The target is the iron-sulfur cluster assembly protein CyaY from Pseudomonadota.

Target sequence: MDEATFLVAAEATMQQLEAAIEMAAEAADVDVDIDLQAGGVLQLTFEDDSQIIINRHAVAREIWVAARSGGFHFRPEGNQWRGTRDGQDLWSMLTTLISQQVGTTLKLIR

Starting minibinder sequence: SSELEKKIFKLMKKMFPIFRKIQEEEESPDSDSEESKKKIKKYIKMYEKLDKELDKLAAELKKEEQQ

Predicted starting complex, target first:
Amino acid sequence: MDEATFLVAAEATMQQLEAAIEMAAEAADVDVDIDLQAGGVLQLTFEDDSQIIINRHAVAREIWVAARSGGFHFRPEGNQWRGTRDGQDLWSMLTTLISQQVGTTLKLIR
Amino acid sequence: SSELEKKIFKLMKKMFPIFRKIQEEEESPDSDSEESKKKIKKYIKMYEKLDKELDKLAAELKKEEQQ
Repeated sequence: MDEATFLVAAEATMQQLEAAIEMAAEAADVDVDIDLQAGGVLQLTFEDDSQIIINRHAVAREIWVAARSGGFHFRPEGNQWRGTRDGQDLWSMLTTLISQQVGTTLKLIR
Repeated sequence: SSELEKKIFKLMKKMFPIFRKIQEEEESPDSDSEESKKKIKKYIKMYEKLDKELDKLAAELKKEEQQ
């Protein structure tokens, strides 16, 4: 995948994640500060000041996630984002990480 | 919050500027130059070191929570 194609796909994914997380947090009545920053960084801040940071890296062709449970890297595979270490889907991983952070199950709807 | 959670928070504060530097370099006009590619590789290596430390602290926290 070339850089321009990656940037388009990653930007679309980051915008979809921002919207989906906002909807899920509202539906679950949880307070999450959701900030999609310039340069393609999506920062989540929770009530205990903990964070999940989602970032795109054009040269690496990856989306990177940092959370209290570790660091996770995702590469495009077809129309999906798959973990480079375990093949786990980005949306499934974020659902797990966010649900753990807020202490209740959230569902991210694409 | 636990001492491990405070250490993880502090570590992620160190990782955050590295994410920013990688993004800034990738979006610069000279991002495809050899000098820019070297900077990006250096930042990625620094991040990988901190990522490994994050994984260690996360494993310790999980172990503590299972006690």

All structures here are predicted, and every change in binding is a computer's estimate from those structures, not a measurement.

## Step 1: p.Arg20Ile

The mutation p.Arg20Ile, in the binder's first helix, is predicted to be harmless but brings no gain. Arg20 forms a hydrogen bond with target Gln37, whereas isoleucine rests against target Val41. A polar contact is traded for a hydrophobic one, apparently of similar worth, and the starting design remains the current lead.

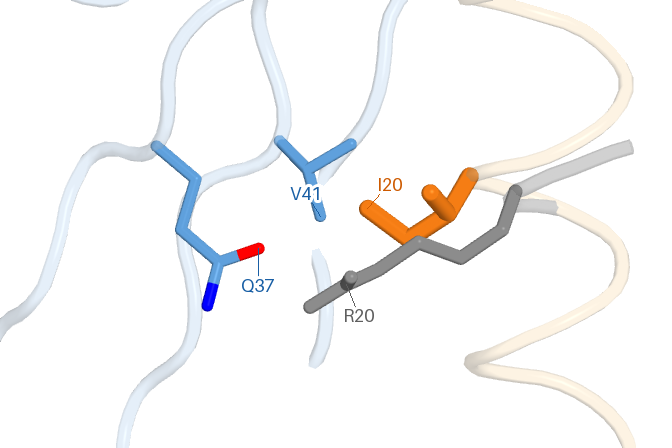
Binder mutation p.Arg20Ile beside target Gln37 and Val41, with the old side chain in gray, the new one in orange and target residues in blue. Each close-up shows one of several predicted models, with close polar atoms joined by dashes; only those that persist from model to model count as bonds in the text.

## Step 2: p.Ile44Glu

In the binder's second helix, p.Ile44Glu leaves predicted affinity about the same. Ile44 has no consistent partner on the target, while glutamate lies against target His57 and hydrogen-bonds to it. Binder Gln23 also gains a hydrogen bond to the backbone of target Gly39. The cost of drawing a carboxylate out of water may cancel these gains, and the mutation is not kept.

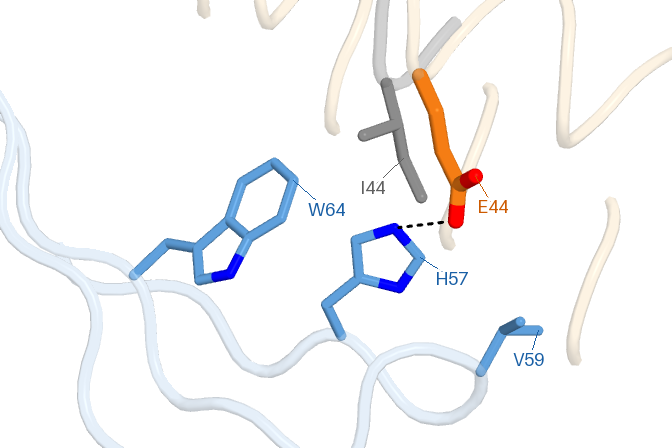
Binder mutation p.Ile44Glu with target His57, Val59 and Trp64.

## Step 3: p.Asp51Glu

With p.Asp51Glu in the second helix, predicted affinity increases. Aspartate only grazes target Gly71, His73 and Arg85. Glutamate settles against Gly71 and His73 and forms a hydrogen bond with the histidine, while binder Gln23 gains one to the backbone of target Gly39. The charge is unchanged, so the likely benefit is reach: an extra methylene brings the carboxylate to its partner. This design becomes the current lead.

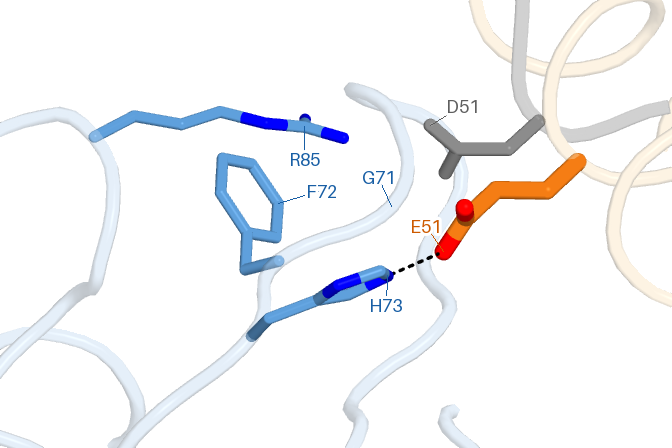
Binder mutation p.Asp51Glu with target Gly71, Phe72, His73 and Arg85.

## Step 4: p.Arg20Ala

Trimming the side chain with p.Arg20Ala gives a predicted binder about as good as the current lead. The hydrogen bond from Arg20 to target Gln37 disappears, and alanine makes no lasting contact in its place. This suggests that the bond contributes little, as is common where water can satisfy both partners. The current lead is unchanged.

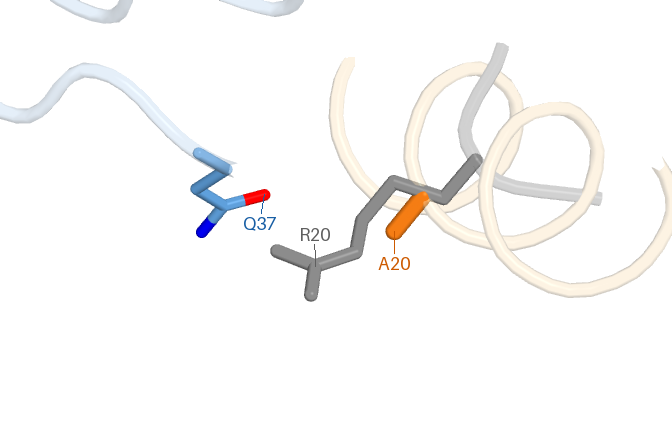
Binder mutation p.Arg20Ala beside target Gln37.

## Step 5: p.Glu26Tyr

The first-helix mutation p.Glu26Tyr makes a better predicted binder. Glu26 has only marginal contact with target Arg56, Ala58 and Val59. Tyrosine fits against the Ala58 and Val59 loop and reaches target Glu3, which it both touches and hydrogen-bonds. Elsewhere, binder Ile44 meets target Val59, and binder Gln23 loses its bond to target Gly39.

Tyrosine plausibly suits this mixed surface because its ring covers small hydrophobic side chains while its hydroxyl can donate to a carboxylate. The mutation joins p.Asp51Glu in the current lead.

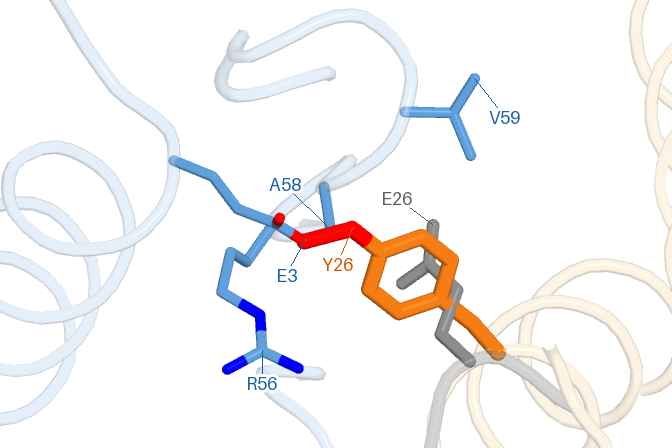
Binder mutation p.Glu26Tyr with target Glu3, Arg56, Ala58 and Val59.

## Step 6: p.Arg20Ser

Predicted affinity holds steady with p.Arg20Ser. In the current lead, Arg20 donates a hydrogen bond to the backbone of target Ala38. Serine merely brushes target Gln37 and Val41, and binder Phe19 loses its contact with Val41. The arginine again appears dispensable, but replacing it offers no advantage, so it stays.

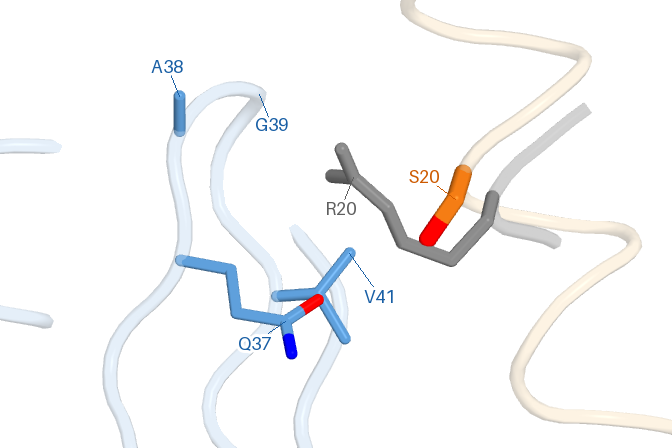
Binder mutation p.Arg20Ser with target Gln37, Ala38, Gly39 and Val41.

## Step 7: p.Asp55Glu

With p.Asp55Glu in the second helix, predicted affinity decreases sharply. Asp55 hydrogen-bonds to the backbone of target Gly71. Glutamate keeps that bond and adds contact with target Gly70, but binder Glu48 comes away from target Trp64. These changes hardly explain so large a loss. Perhaps a longer side chain can hold the same bond only by shifting the helix. Asp55 is retained.

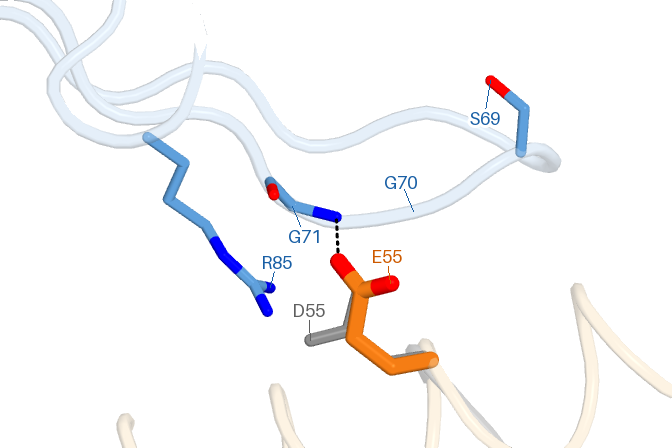
Binder mutation p.Asp55Glu with target Ser69, Gly70, Gly71 and Arg85.

## Step 8: p.Asp55Leu

At the same position, p.Asp55Leu is predicted to be very harmful. No reliable arrangement of the complex emerges, so leucine's contacts cannot be described, but its side chain cannot supply aspartate's hydrogen bond to target Gly71. Taken with the glutamate result, this suggests that the site needs a side chain both short and polar. The mutation is discarded.

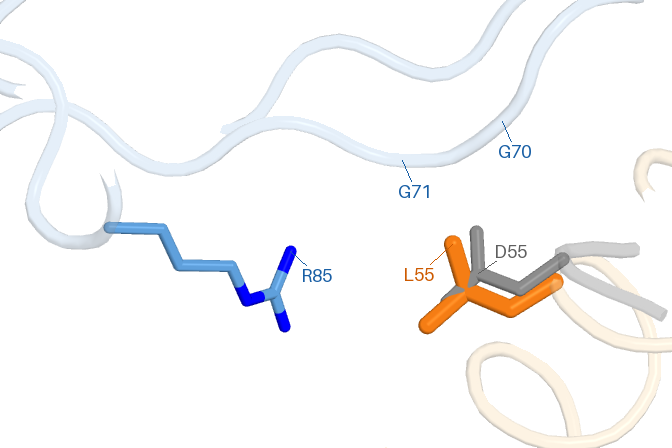
Binder mutation p.Asp55Leu with target Gly70, Gly71 and Arg85.

## Step 9: p.Lys13Arg

The first-helix mutation p.Lys13Arg is predicted to be neutral. Lysine sits just within reach of target Asp49 and Gln51, and arginine makes similarly faint contact with Asp49. The positive charge is preserved and no firm interaction is added, which fits the lack of change. The current lead keeps Lys13.

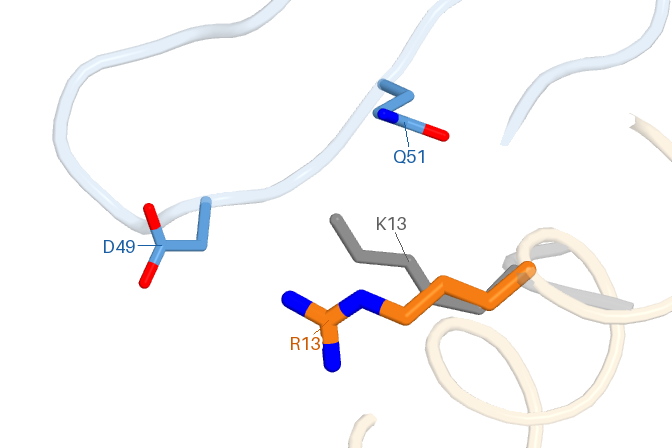
Binder mutation p.Lys13Arg beside target Asp49 and Gln51.

## Step 10: p.Lys13Tyr

Introducing a ring with p.Lys13Tyr has little effect on predicted affinity. Lysine's light contacts with target Asp49 and Gln51 give way to a glancing one with Gln51, and binder Phe19 slips off target Val41. Since even losing the charge is tolerated, position 13 seems peripheral to this interface. The mutation is not carried forward.

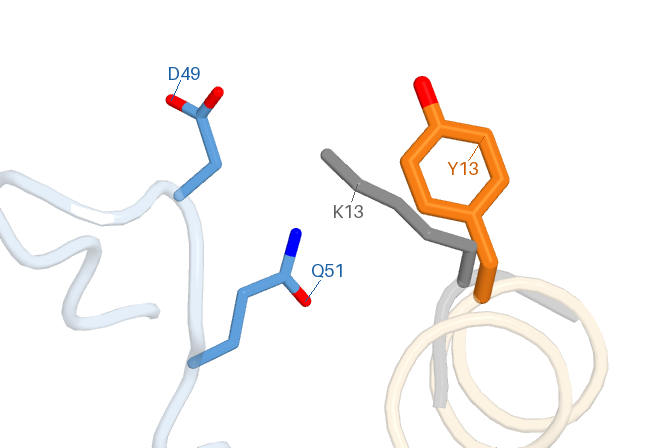
Binder mutation p.Lys13Tyr beside target Asp49 and Gln51.

## Step 11: p.Glu51Thr

The p.Glu51Thr variant is a far poorer predicted binder than the current lead. Glu51 lies against target Gly71 and His73 and hydrogen-bonds to the latter; with threonine, the binder cannot be placed on the target with confidence. Threonine is short, uncharged and branched near the backbone, so it probably misses the histidine and may also weaken the helix. Glu51 stays.

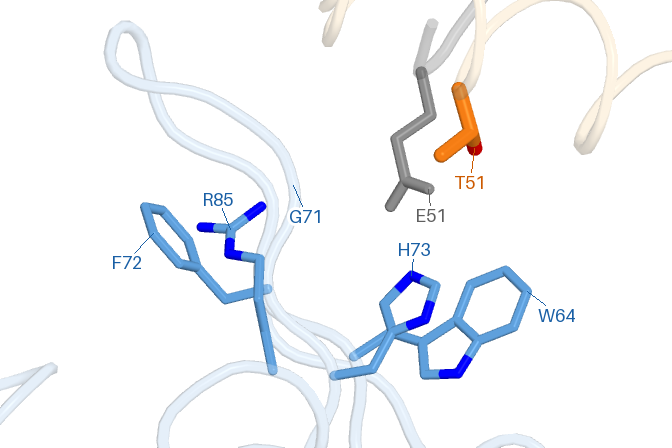
Binder mutation p.Glu51Thr with target Trp64, Gly71, Phe72, His73 and Arg85.

## Step 12: p.Leu54Arg

On making p.Leu54Arg in the second helix, predicted affinity decreases greatly. Leu54 rests on target Gly70, where the absence of a side chain allows a close approach to the backbone. The arginine variant yields no trustworthy structure to inspect, but a long, charged group would plausibly be hard to bury there. The current lead stands.

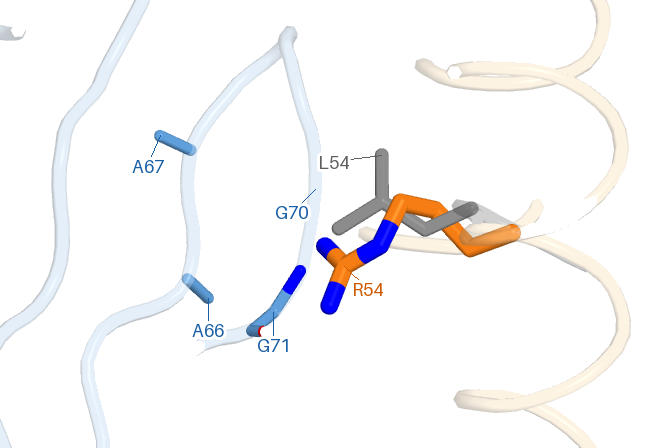
Binder mutation p.Leu54Arg with target Ala66, Ala67, Gly70 and Gly71.

## Step 13: p.Glu48Gln

The second-helix mutation p.Glu48Gln is predicted to be strongly harmful. Glutamate and glutamine both lie against target Trp64, so the contacts do not explain the result. The two have nearly the same shape, which points to the lost negative charge, although no charged partner is evident. Glu48 is retained.

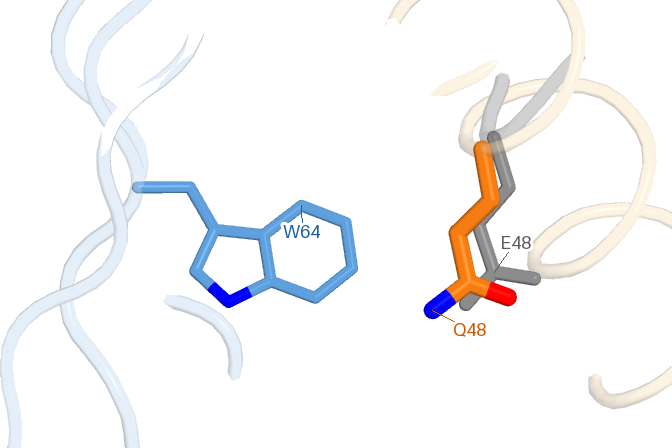
Binder mutation p.Glu48Gln beside target Trp64.

## Step 14: p.Leu54Thr

With p.Leu54Thr, the design is a much poorer predicted binder. Where leucine sits firmly on target Gly70, threonine only skims Ala67 and Gly70. The effects spread: binder Phe16 leaves target Gln43, binder Glu48 leaves target Trp64, and binder Gln23 loses its hydrogen bond to the backbone of target Arg56. Binder Phe9 gains contact with target Arg68, but binder Glu5 ends up near the like charge of target Asp48.

Together with the arginine result, this suggests that leucine's hydrophobic bulk helps seat the whole binder. Leu54 stays.

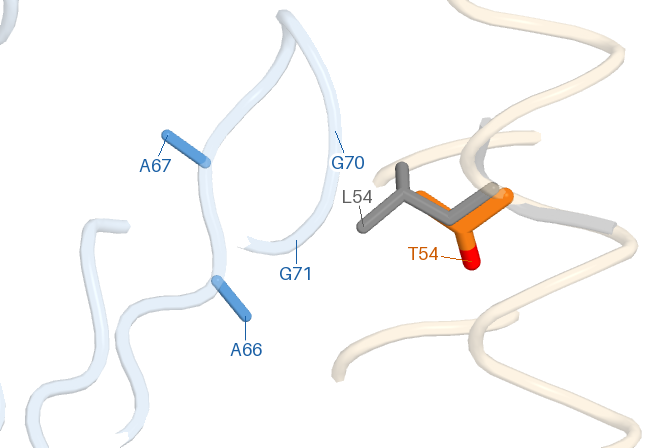
Binder mutation p.Leu54Thr with target Ala66, Ala67, Gly70 and Gly71.

## Step 15: p.Phe19Thr

In the first helix, p.Phe19Thr is predicted to be harmless, though no improvement. Phenylalanine spans target Val41, Asn55, Arg56 and His57, while threonine reaches only Val41 and Asn55. Binder Phe16 loses contact with target Val41, as does binder Ile44 with target Val59. Binder Tyr26 switches its hydrogen bond from target Glu3 to the Val59 backbone. That rearrangement may compensate, but the contacts do not clearly explain the tolerance. The current lead keeps Phe19.

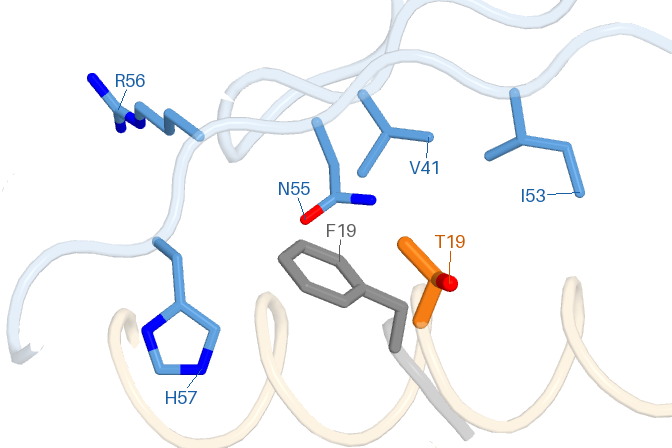
Binder mutation p.Phe19Thr with target Val41, Ile53, Asn55, Arg56 and His57.

## Step 16: p.Glu65Val

Near the end of the second helix, p.Glu65Val decreases predicted affinity. Glu65 forms a salt bridge with target Arg68, a loop residue that also pairs with binder Glu5 in the starting design. Valine has no charge and finds no stable contact on the target. Loss of the ion pair is the simplest explanation, and the mutation is dropped.

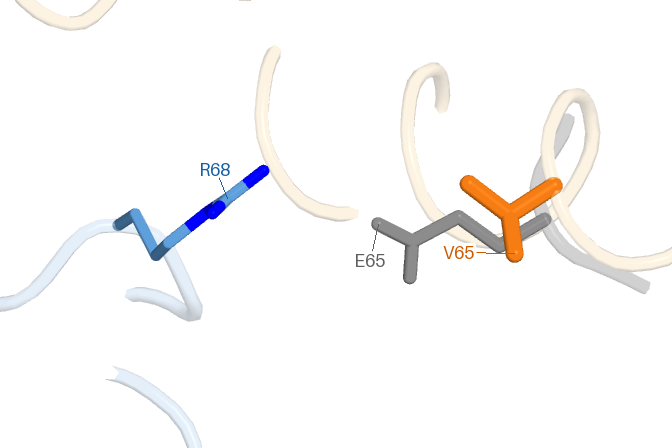
Binder mutation p.Glu65Val beside target Arg68.

## Step 17: p.Arg20Trp

The mutation p.Arg20Trp gives a poorer predicted binder. Tryptophan leans on target Ala38 instead of hydrogen-bonding to its backbone. Binder Asp55 gains a salt bridge with target Arg85, but binder Phe16 parts from target Gln37, and binder Tyr47 loses its hydrogen bond to target Asn55. Because isoleucine, alanine and serine are tolerated here, the bulky ring is a likelier cause than the missing arginine. The current lead is unchanged.

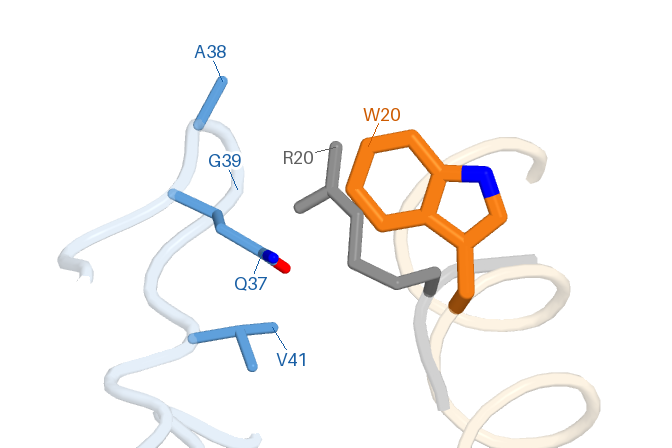
Binder mutation p.Arg20Trp with target Gln37, Ala38, Gly39 and Val41.

## Step 18: p.Met12Ile

The first-helix mutation p.Met12Ile is predicted to be helpful. Methionine touches target Gln51, Ile53, Ala66 and Ala67. Isoleucine keeps only Gln51 and Ala67, while binder Leu61 regains the contact with target Arg68 that it has in the starting design. The smaller footprint does not itself explain the gain. A compact, less flexible side chain may lose less freedom on binding, or let neighboring residues settle closer. The mutation is carried into the current lead.

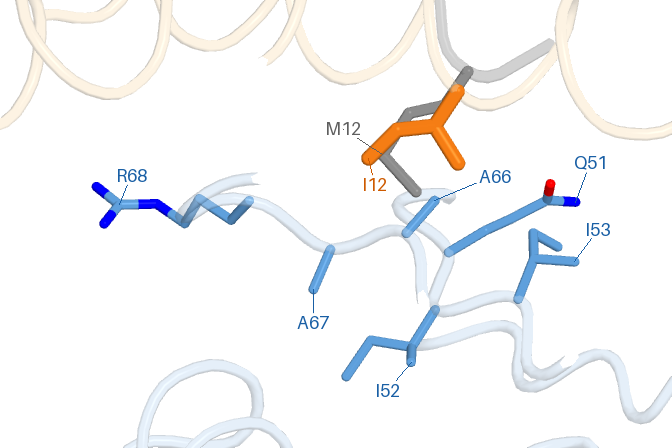
Binder mutation p.Met12Ile with target Gln51, Ile52, Ile53, Ala66, Ala67 and Arg68.

## The final design

The best design combines p.Met12Ile, p.Glu26Tyr and p.Asp51Glu. It is a far better predicted binder than the starting design, and its interface is modelled with confidence.

Final sequence: SSELEKKIFKLIKKMFPIFRKIQEEYESPDSDSEESKKKIKKYIKMYEKLEKELDKLAAELKKEEQQ

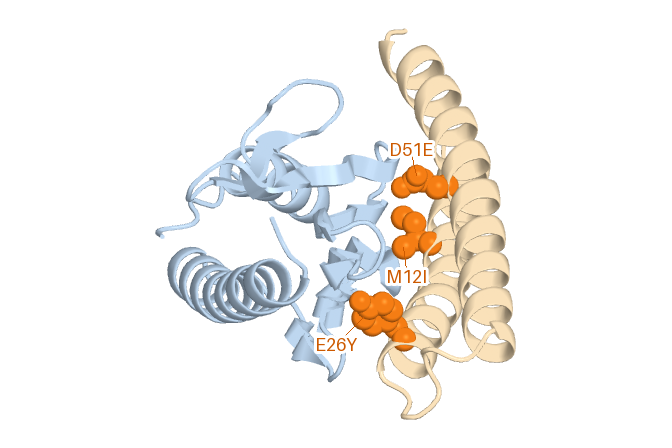
The whole final complex, with the target in pale blue, the binder in pale orange and the side chains that differ from the start as orange spheres.

## What CyaY wants from a binder

The predictions are most demanding where the binder's second helix crosses target Trp64 and the strand from Gly70 to His73. They favor glutamate at binder position 48, a glutamate at 51 to reach target His73, a hydrophobic leucine at 54 over target Gly70, and a short aspartate at 55 for the backbone of target Gly71. The preferred length depends on the site: the same aspartate-to-glutamate exchange increases predicted affinity at 51 and sharply decreases it at 55. Farther along, an acidic residue at 65 is favored opposite target Arg68.

On the first helix, the predictions favor a compact hydrophobic isoleucine at 12 and a tyrosine at 26 that spans target Glu3, Ala58 and Val59. The final model also has binder Phe16 against target Val41 and Ile53, binder Tyr47 against target Trp64, and salt bridges from binder Glu5 and Glu27 to target Arg68 and Arg56, respectively, although no step tests these binder residues.

Binder positions 13, 19 and 20 are more forgiving, apart from tryptophan at 20. The changes the predictions most strongly disfavor are glutamine at 48, threonine at 51, arginine or threonine at 54, and a longer or nonpolar side chain at 55.